# Redesigning a nanobody against a NifU family protein, one swap at a time

Target, a NifU family protein (possibly one domain of it): MDEVSVAAAVEELRRPLRADGADLVLVRADPRTALVELRLELDGVGCAECILPPERLAEVVADVLRRGIPQEFELVLHDPRIPPA

Starting binder, a nanobody of 123 residues: QVQLQESGGGLVQAGGSLRLSCAASGQTSSINSMGWFRQAPGKEREFVALIFLRGGTTYYADSVQGRFTISRDNAETTVYLQMNSLKPEDTAVYYCAARDAITYNISDGFAYWGQGTQVTVSS

The predicted pose of the binder on its target:
């Protein structure tokens, strides 16, 4: 897993989210443990229903990342709509 | 819920070999990767090895590359760490850990951990 592929895949996700006032921040890409860690930002959202529910959003994020990253990886998504553990 | 149980730790002389096992039980169908970390006294826990259960892709820390091999069984619920050419520096408690494919609000993604098994390498 390389940083350029991760950054490009994340940027593809950010465009439609920014259109709704959200964003998706790459917290880290760890090639040693094959981890992609993202944080969803909802501060600017005007249309709450335009943002997919947490589980559906995570599936879409994972699917887009898998298209851009050919190696196996795992996703950590920080979603403020999900209560802390 | 997932439980991880390590076995196979012990005392071995430098240059020797040891095989660790980690069996997962419970709701194991959600597990996407399993791996090993280790912690020596007074040190931070460090990554050792990881295997993805579906595709079989493996990752290793630089310090163990070429000496340790992670593998899985056909059922994909048990992983093994074959440790060859052991050095005194490999002495640590070895922890099995597991991740789901998608994890929420856990920074390193490893949601499941075993109790640890002691490996001691004498010179």
């Amino acid at each position: 897993m390389d940083e350029v592929s991760v950054a490009a895949a994340v940027e593809e996700l950010r465009r439609p989210l920014r259109a709704d006032g959200a964003d998706l921040v790459l917290v880290r890409a760890d090639p040693r443990t094959a981890l992609v860690e993202l944080r969803l930002e909802l501060d600017g959202v005007g249309c709450a229903e335009c943002i997919l529910p947490p589980e559906r959003l995570a599936e879409v994020v994972a699917d887009v990342l898998r298209r851009g990253i050919p190696q196996e990886f795992e996703l950590v998504l920080h979603d403020p709509r999900i209560p802390p553990a | 819920q997932v439980q991880l149980q390590e076995s196979g730790g012990g005392l071995v002389q430098a240059g020797g070999s040891l095989r660790l096992s980690c069996a997962a039980s419970g709701q194991t169908s959600s597990i996407n990767s399993m791996g090993w970390f280790r912690q020596a006294p007074g040190k931070e826990r460090e990554f050792v090895a990881l295997i993805f259960l579906r595709g079989g892709t493996t990752y290793y820390a630089d310090s163990v590359q070429g000496r340790f091999t992670i593998s899985r069984d056909n059922a994909e619920t048990t992983v093994y760490l074959q440790m060859n050419s052991l050095k005194p520096e490999d002495t640590a408690v070895y922890y099995c850990a597991a991740r789901d494919a998608i994890t929420y609000n856990i920074s390193d993604g490893f949601a499941y951990w075993g109790q640890g098994t002691q490996v001691t390498v004498s010179s």

NifU family proteins are known for their role in assembling iron-sulfur clusters. Both chains are numbered sequentially from their first residue, so the nanobody numbers follow no antibody scheme.

The site on the target has three parts. One is a strand, Glu74 to His78, with Glu72 and Phe73 in the loop just before it and Asp79 and Ile82 in the loop after it. Another is a helical patch that includes Pro54, Glu55, Ala58, Ala62 and Arg66. The third runs from Arg28 through the loop at Pro31 to Thr33 and on to Ala34, Leu35 and Glu37. The surface therefore mixes greasy patches with acidic residues and a few arginines.

In the starting model, the binder's CDR3 runs along the target strand, with backbone-to-backbone hydrogen bonds from Ala101, Thr103 and Asn105. CDR1 meets Glu74 through Asn32 and Ser33, and CDR2 covers the stretch around Ala34 and Glu72 to Glu74.

Everything here is computed, the structures and the verdicts alike; nobody has measured whether any of these designs binds. Each step is compared with the parent, meaning the best design so far.

## Step 1: phenylalanine 52 to valine

With valine at binder position 52, in CDR2, the modelled interface deteriorates badly, and the parent stays. Phe52 lies against the target's Ala34, Glu72, Phe73 and Glu74. The variant gets no reliable predicted pose, so there are no new contacts to compare. A likely reason is size: valine is much smaller than phenylalanine and covers less of that surface.

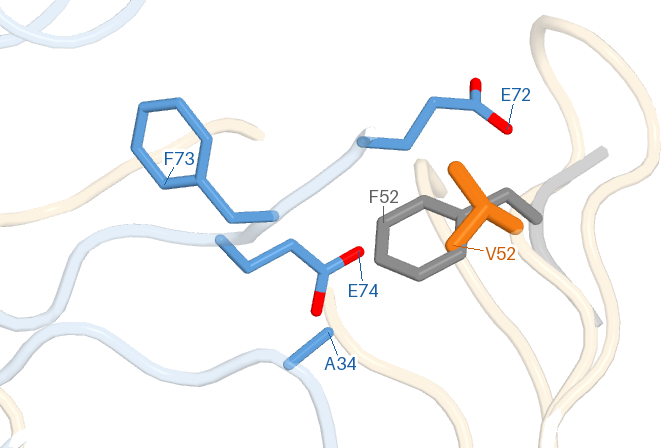
Binder phenylalanine 52 to valine, laid onto the earlier design's pose, with the old side chain in gray, the new one in orange and target residues Ala34, Glu72, Phe73 and Glu74 in blue. Only one of the repeated predictions is pictured each time, with dashes for its possible hydrogen bonds; the discussion ignores those that don't recur across predictions.

## Step 2: phenylalanine 52 to arginine, serine 107 to glycine, aspartate 108 to glycine

This triple swap touches CDR2 once and CDR3 twice, and the modelled interface again deteriorates badly. The parent is kept. Before the change, Phe52 covers the target's Ala34 and Glu72 to Glu74, the backbone of Ser107 hydrogen-bonds to Arg28, and Asp108 only grazes Arg28, Leu35 and Val76. Afterwards the model is unsure where the binder sits. Arginine's positive charge could in principle suit Glu72 and Glu74, so charge at position 52 doesn't explain the loss, and the three swaps can't be separated.

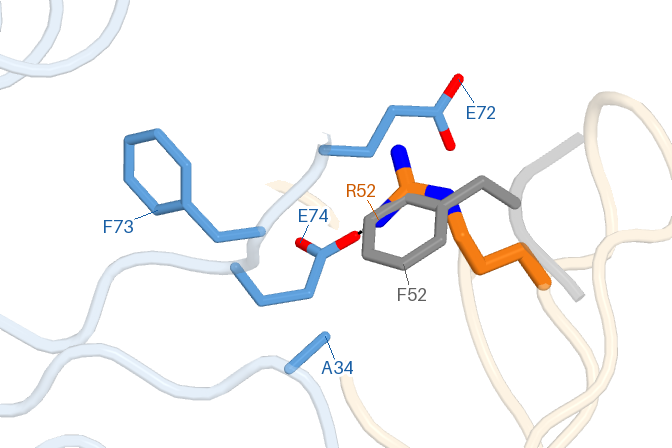
Binder phenylalanine 52 to arginine, with target residues Ala34, Glu72, Phe73 and Glu74.

## Step 3: arginine 99 to tyrosine

Putting tyrosine at position 99, at the start of CDR3, makes the modelled interface plainly worse, so the parent doesn't change. Arg99 forms a salt bridge with the target's Glu74, and its side chain also hydrogen-bonds to the backbone of Thr33. No trustworthy pose comes back for the variant. The probable cause is charge: tyrosine is neutral and can't form a salt bridge with a glutamate.

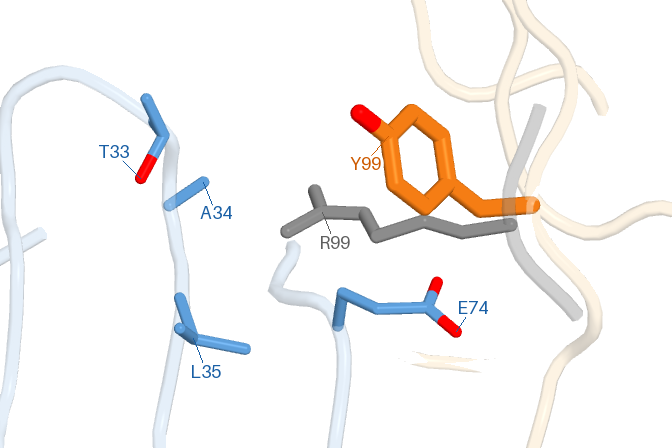
Binder arginine 99 to tyrosine, with target residues Thr33, Ala34, Leu35 and Glu74.

## Step 4: serine 33 to proline

Proline at position 33 in CDR1 sharply worsens the modelled interface, and the swap is dropped. Ser33 holds the target's Glu74 twice, once through its backbone and once through its side chain. With proline, the predicted placement is no longer dependable. Proline has no hydroxyl and a more constrained backbone, which probably costs the binder its grip on Glu74 here.

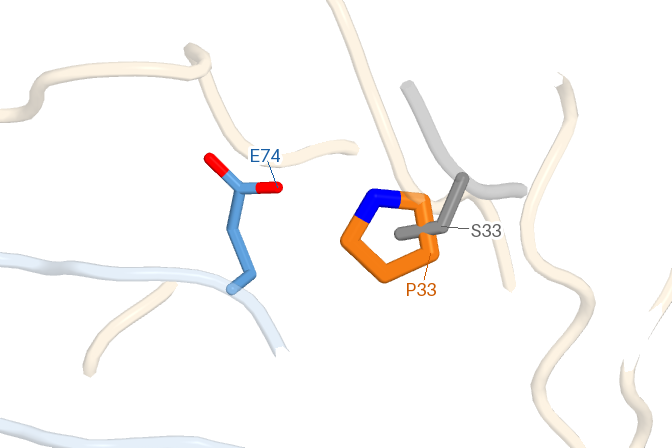
Binder serine 33 to proline, with target residue Glu74.

## Step 5: aspartate 100 to histidine

Here the modelled interface stays about level, and the parent is retained. Position 100, in CDR3, only skims the target's Glu74, whether it carries aspartate or histidine. The one listed difference is elsewhere: binder Tyr59 loses its side-chain hydrogen bond to the backbone of Glu72. With so little contact at position 100, a small effect is unsurprising.

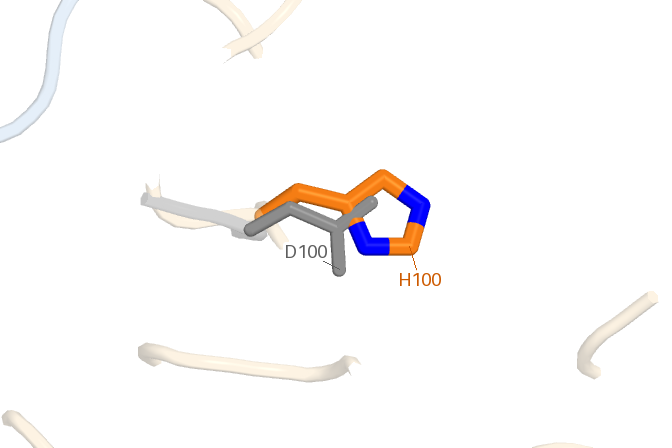
Binder aspartate 100 to histidine, where no target residue is close enough to be drawn.

## Step 6: aspartate 108 to methionine

Methionine at position 108, near the end of CDR3, leaves the modelled interface worse, and the parent remains. Asp108 makes only light contact with the target's Arg28, Leu35 and Val76, yet the variant has no pose the model trusts. One plausible reading is that a negative charge near Arg28 is useful, and methionine removes it.

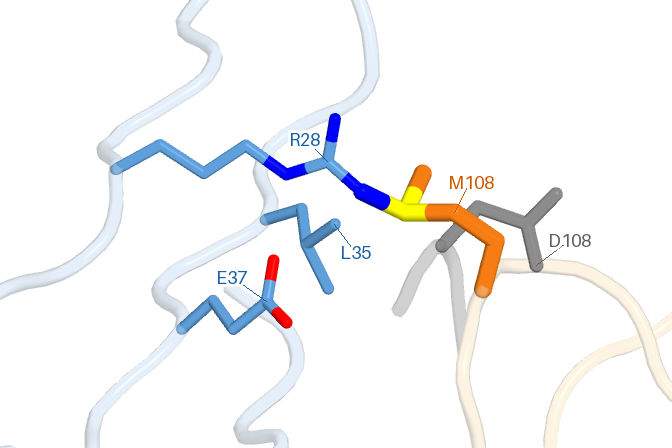
Binder aspartate 108 to methionine, with target residues Arg28, Leu35 and Glu37.

## Step 7: glycine 55 to serine

Serine at position 55 in CDR2 improves the modelled interface greatly, and this design becomes the new parent. Gly55 reaches the target's Glu72 through its backbone; Ser55 does so through its side chain. Nearby, Thr57 loses its backbone hydrogen bond to Glu72 and Tyr59 its bond to that residue's backbone. In CDR3, Ser107 trades its bond to Arg28 for one to Glu37. A hydroxyl facing a glutamate is sound chemistry, but the contacts don't account for so large a gain.

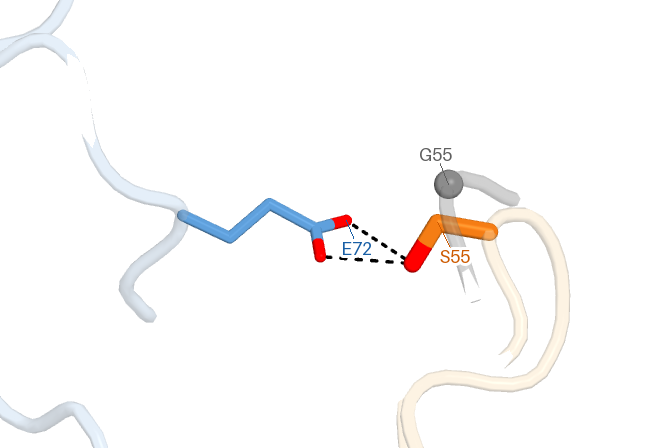
Binder glycine 55 to serine, with target residue Glu72.

## Step 8: alanine 101 to tyrosine

Tyrosine at position 101 in CDR3 makes the modelled interface worse, so the parent holds. On paper it looks richer: the backbone pairing with the target's Leu75 survives, and the new ring lies against Ala62 and Arg66, with a hydrogen bond to Arg66. The contacts don't explain the decline. This is a useful reminder that more contacts don't guarantee a better prediction.

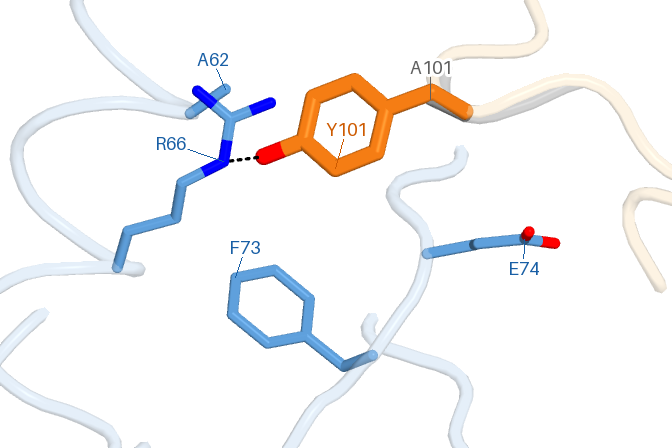
Binder alanine 101 to tyrosine, with target residues Ala62, Arg66, Phe73 and Glu74.

## Step 9: alanine 101 to proline, isoleucine 106 to asparagine

Together, these two CDR3 swaps cause the modelled interface to deteriorate severely, and neither is carried forward. Position 101 keeps its backbone bond to the target's Leu75, and position 106 still makes only slight contact with Val76 and His78. Binder Tyr104 loses its contact with Leu77, while Phe47 gains one with Arg32 and the backbone of Ser107 bonds to Arg28. Swapping greasy isoleucine for polar asparagine may hurt, but this pair alone can't show which swap is responsible.

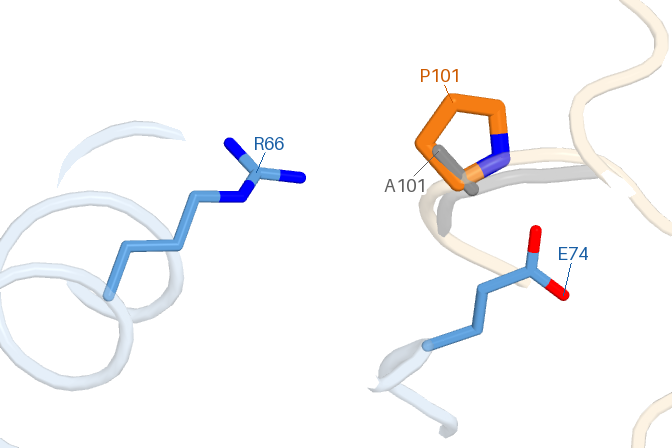
Binder alanine 101 to proline, with target residues Arg66 and Glu74.

## Step 10: aspartate 100 to glycine, alanine 101 to proline

This pair improves the modelled interface, and both swaps enter the parent. The local contacts look the same as before: position 100 scarcely meets the target's Glu74, and position 101 keeps its backbone bond to Leu75. The contacts therefore offer no explanation. Proline 101 is evidently acceptable in this setting, but the gain belongs to the pair. Comparison with the previous step leaves two readings: asparagine 106 is harmful, or glycine 100 helps proline fit.

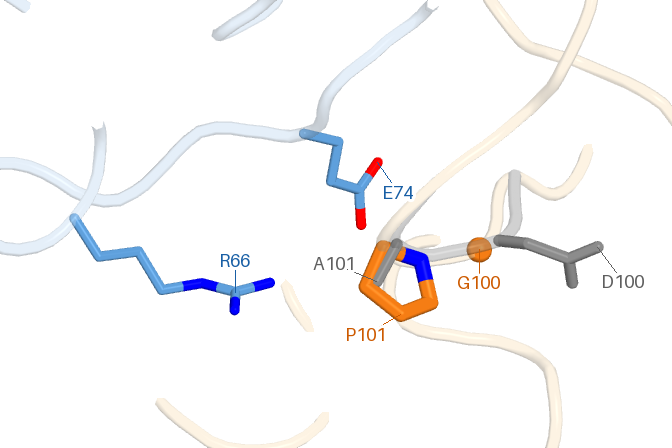
Binder aspartate 100 to glycine and alanine 101 to proline, with target residues Arg66 and Glu74.

## Step 11: threonine 103 to arginine

Arginine at position 103, in the middle of CDR3, does heavy damage to the modelled interface, and the parent stands. The backbone bonds to the target's Leu75 and Leu77 persist. The losses are further along the loop: Ser107 lets go of Glu37, and Asp108 gives up a salt bridge with Arg28 that is present in the parent. Tyr59 and the backbone of Ser107 gain hydrogen bonds, to the backbone of Glu72 and to Arg28. Perhaps a long, charged side chain is simply a poor replacement for a small one here.

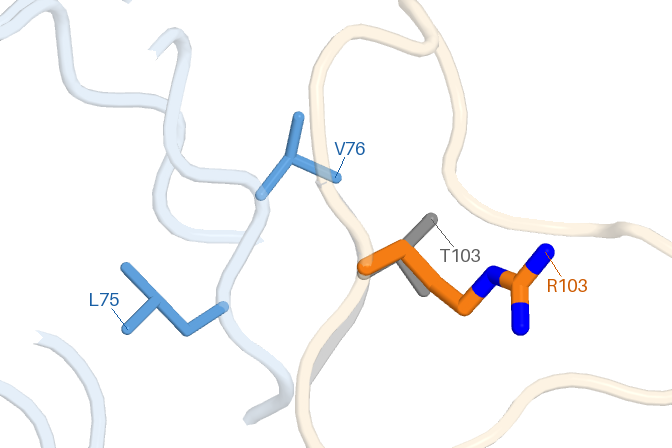
Binder threonine 103 to arginine, with target residues Leu75 and Val76.

## Step 12: glycine 100 to arginine

The modelled interface is essentially unchanged, and glycine stays in the parent. Arginine 100, like glycine, has only marginal contact with the target's Glu74, so its positive charge seems to find no firm partner. The salt bridge between binder Asp108 and target Arg28 disappears from the model, yet the overall prediction doesn't suffer noticeably.

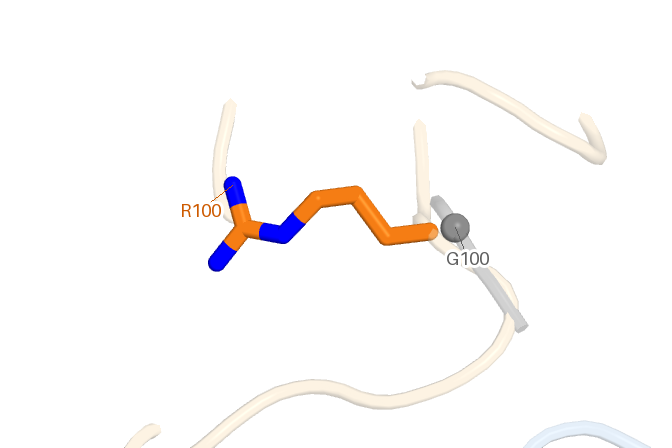
Binder glycine 100 to arginine, where no target residue is close enough to be drawn.

## Step 13: phenylalanine 52 to methionine

Methionine at position 52 gives a better modelled interface and joins the parent. Phe52 touches the target's Ala34, Glu72, Phe73 and Glu74, whereas Met52 is listed against Glu72 and Glu74 only. Ser107 also loses its hydrogen bond to Glu37. Fewer contacts don't explain a gain, though methionine is greasy and flexible and, unlike the valine tried earlier, long enough to keep some reach.

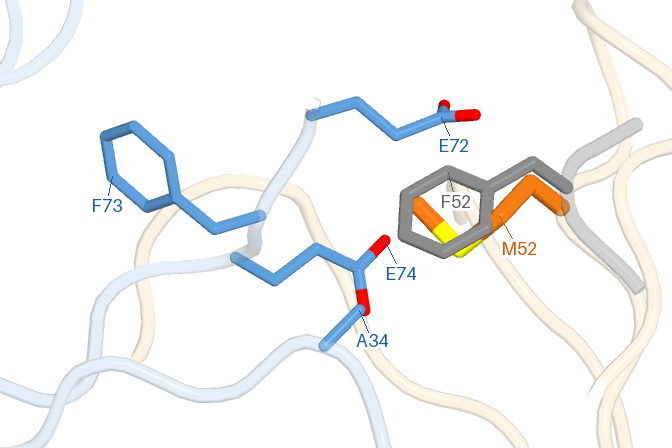
Binder phenylalanine 52 to methionine, with target residues Ala34, Glu72, Phe73 and Glu74.

## Step 14: serine 107 to proline

On its own, this CDR3 swap barely moves the modelled interface, and the parent keeps its serine. Ser107 now makes only faint contact with the target's Arg28, Glu37 and His78. Pro107 instead rests against His78. The likely reason for the flat result is that little is lost when a weakly engaged serine goes.

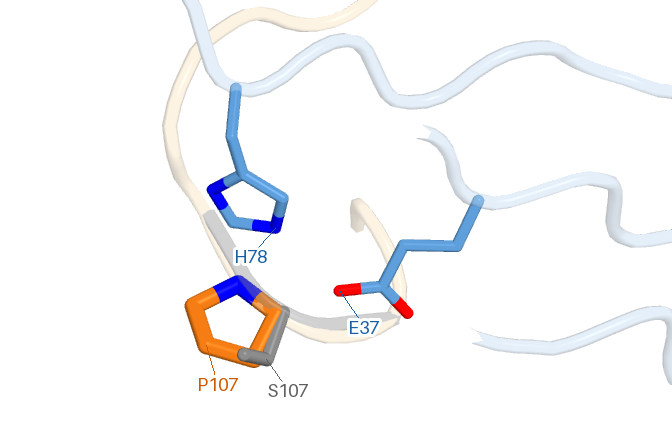
Binder serine 107 to proline, with target residues Glu37 and His78.

## Step 15: serine 33 to threonine, leucine 50 to glutamate, isoleucine 102 to leucine

The modelled interface deteriorates drastically with these three swaps, one in each CDR, and the parent is unchanged. Ser33 bonds to the target's Glu74, Leu50 lies against Thr33, and Ile102 sits on Ala58, Ala62 and Leu75. The variant has no settled pose. Glutamate 50 is a natural suspect, since it puts a charge where a greasy side chain sat, but no single swap can be blamed.

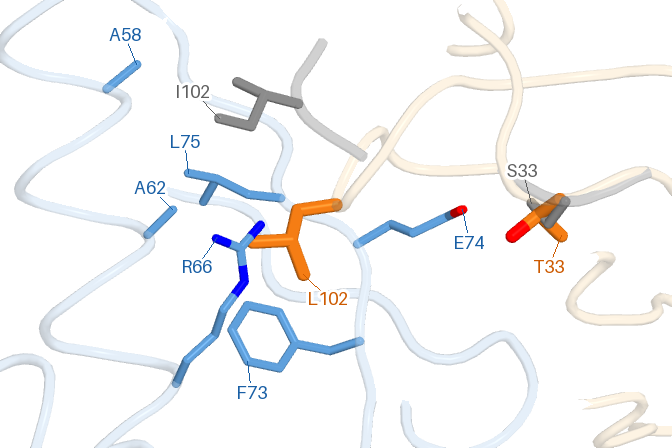
Binder serine 33 to threonine and isoleucine 102 to leucine, laid onto the earlier design's pose, with target residues Ala58, Ala62, Arg66, Phe73, Glu74 and Leu75.

## Step 16: aspartate 108 to alanine

Alanine at position 108 makes the modelled interface far worse, so aspartate remains. Asp108 has a salt bridge with the target's Arg28 while sitting uncomfortably near the like-charged Glu37. Alanine relieves that repulsion but keeps only a faint touch on Arg28. The inference is that attraction to Arg28 outweighs repulsion from Glu37, in line with the poor result for methionine.

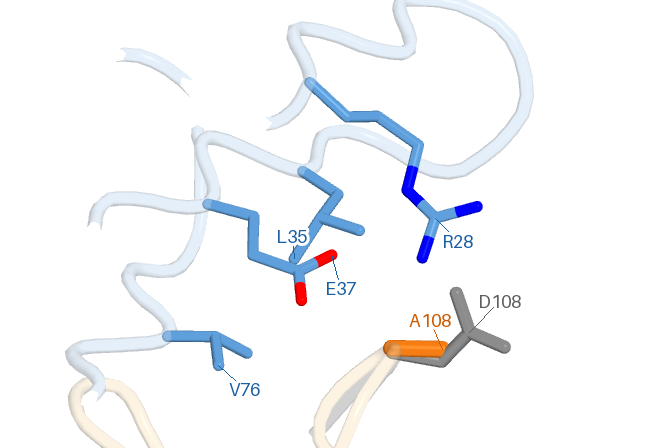
Binder aspartate 108 to alanine, with target residues Arg28, Leu35, Glu37 and Val76.

## Step 17: arginine 99 to tyrosine, tyrosine 104 to valine, aspartate 108 to asparagine

All three swaps are in CDR3, and the modelled interface collapses; the parent is kept. They replace Arg99, with its salt bridge to the target's Glu74; Tyr104, which covers Ala58, Leu77 and Ile82; and Asp108, with its salt bridge to Arg28. No pose is predicted with confidence. Losing two charges that pair with the target probably matters, but the share due to valine 104 is unknown.

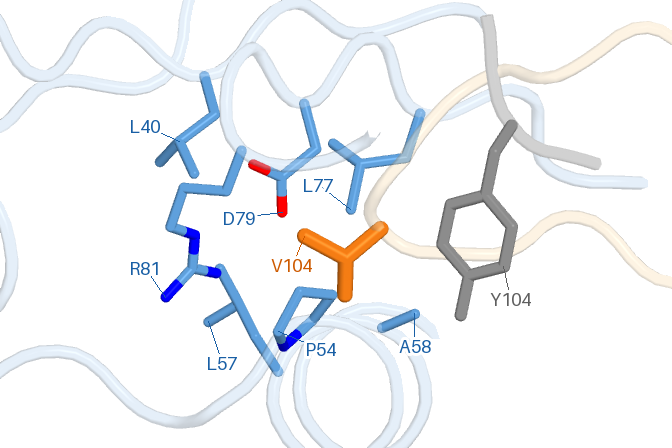
Binder tyrosine 104 to valine, laid onto the earlier design's pose, with target residues Leu40, Pro54, Leu57, Ala58, Leu77, Asp79 and Arg81.

## Step 18: proline 101 to leucine, tyrosine 104 to phenylalanine, serine 107 to proline

This CDR3 trio improves the modelled interface, and all three swaps pass into the parent. Leu101 keeps the backbone bond to the target's Leu75. Phe104 still covers Ala58, Leu77 and Ile82 and now also meets Pro54 and Glu55. Pro107 rests on His78, and Arg99 adds contact with Leu35. A greasy ring suits the mostly nonpolar surface around position 104. Proline 107 alone made little difference on this same parent, so the gain probably needs at least one of the other two swaps.

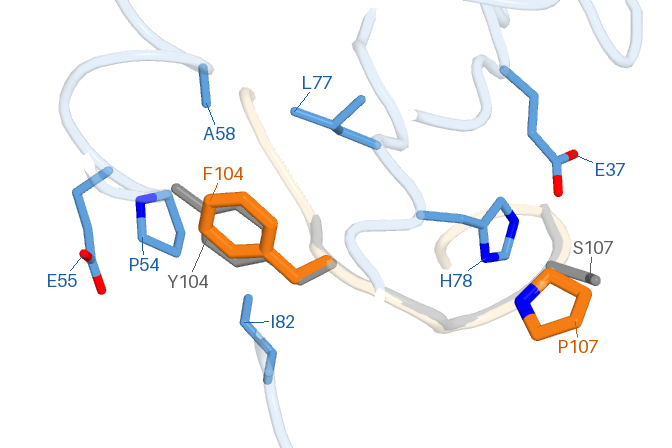
Binder tyrosine 104 to phenylalanine and serine 107 to proline, with target residues Glu37, Pro54, Glu55, Ala58, Leu77, His78 and Ile82.

## Step 19: asparagine 105 to lysine

Lysine at position 105 in CDR3 ruins the modelled interface, and the parent survives. Asn105 pairs with the target's Leu77 through its backbone, while its side chain hydrogen-bonds to the backbone of Asp79 and Ile82. The variant yields no credible pose. Lysine lacks asparagine's side-chain amide, so it probably can't reproduce that pair of bonds.

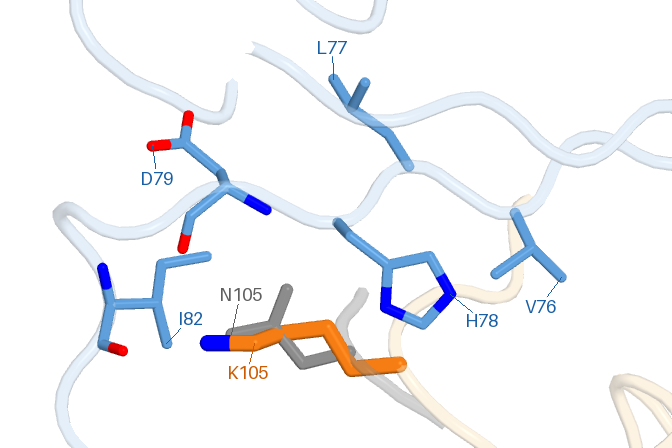
Binder asparagine 105 to lysine, laid onto the earlier design's pose, with target residues Val76, Leu77, His78, Asp79 and Ile82.

## The best design overall

The best design is the parent from step 18, and its modelled interface is far better than the starting one. It carries methionine 52, serine 55, glycine 100, leucine 101, phenylalanine 104 and proline 107.

Final binder: QVQLQESGGGLVQAGGSLRLSCAASGQTSSINSMGWFRQAPGKEREFVALIMLRSGTTYYADSVQGRFTISRDNAETTVYLQMNSLKPEDTAVYYCAARGLITFNIPDGFAYWGQGTQVTVSS

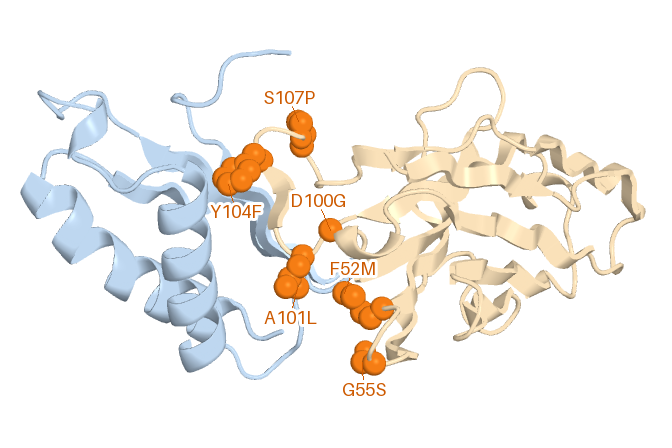
The whole final complex, with the target in pale blue, the binder in pale orange and the side chains that differ from the start as orange spheres.

## What this target wants from a binder

The predictions favor a CDR3 that pairs with the target strand from Leu75 to Leu77 through the backbone of positions 101, 103 and 105. That pairing isn't sufficient, since arginine 103 keeps it and still does badly. Keep a small side chain at 103, and asparagine at 105 for the target's Asp79 and Ile82.

Charge matters at both ends of the loop. Arginine 99 suits Glu74, and aspartate 108 suits Arg28; every replacement tried at either position does worse, though some came in groups. The modelled salt bridge at 108 can vanish without much harm, as arginine 100 shows, so the case for aspartate is stronger than the case for that one contact.

For the greasy patch around Ala58, Leu77 and Ile82, an aromatic side chain at 104 looks best, with phenylalanine favored only as part of a trio. At 101, leucine has the same caveat, proline depends on its companions, and tyrosine does worse despite its extra contacts.

In CDR2, serine 55 is the clearest single gain, facing Glu72. Position 52 favors a long, greasy side chain: methionine beats phenylalanine, and valine fails. In CDR1, keep serine 33 for Glu74; proline fails, and threonine was tried only within a failing trio.

Positions 100 and 107 are forgiving, so expect little from changing them alone. Avoid trading away charges that have a partner on the target, and don't judge a swap by its contact list alone.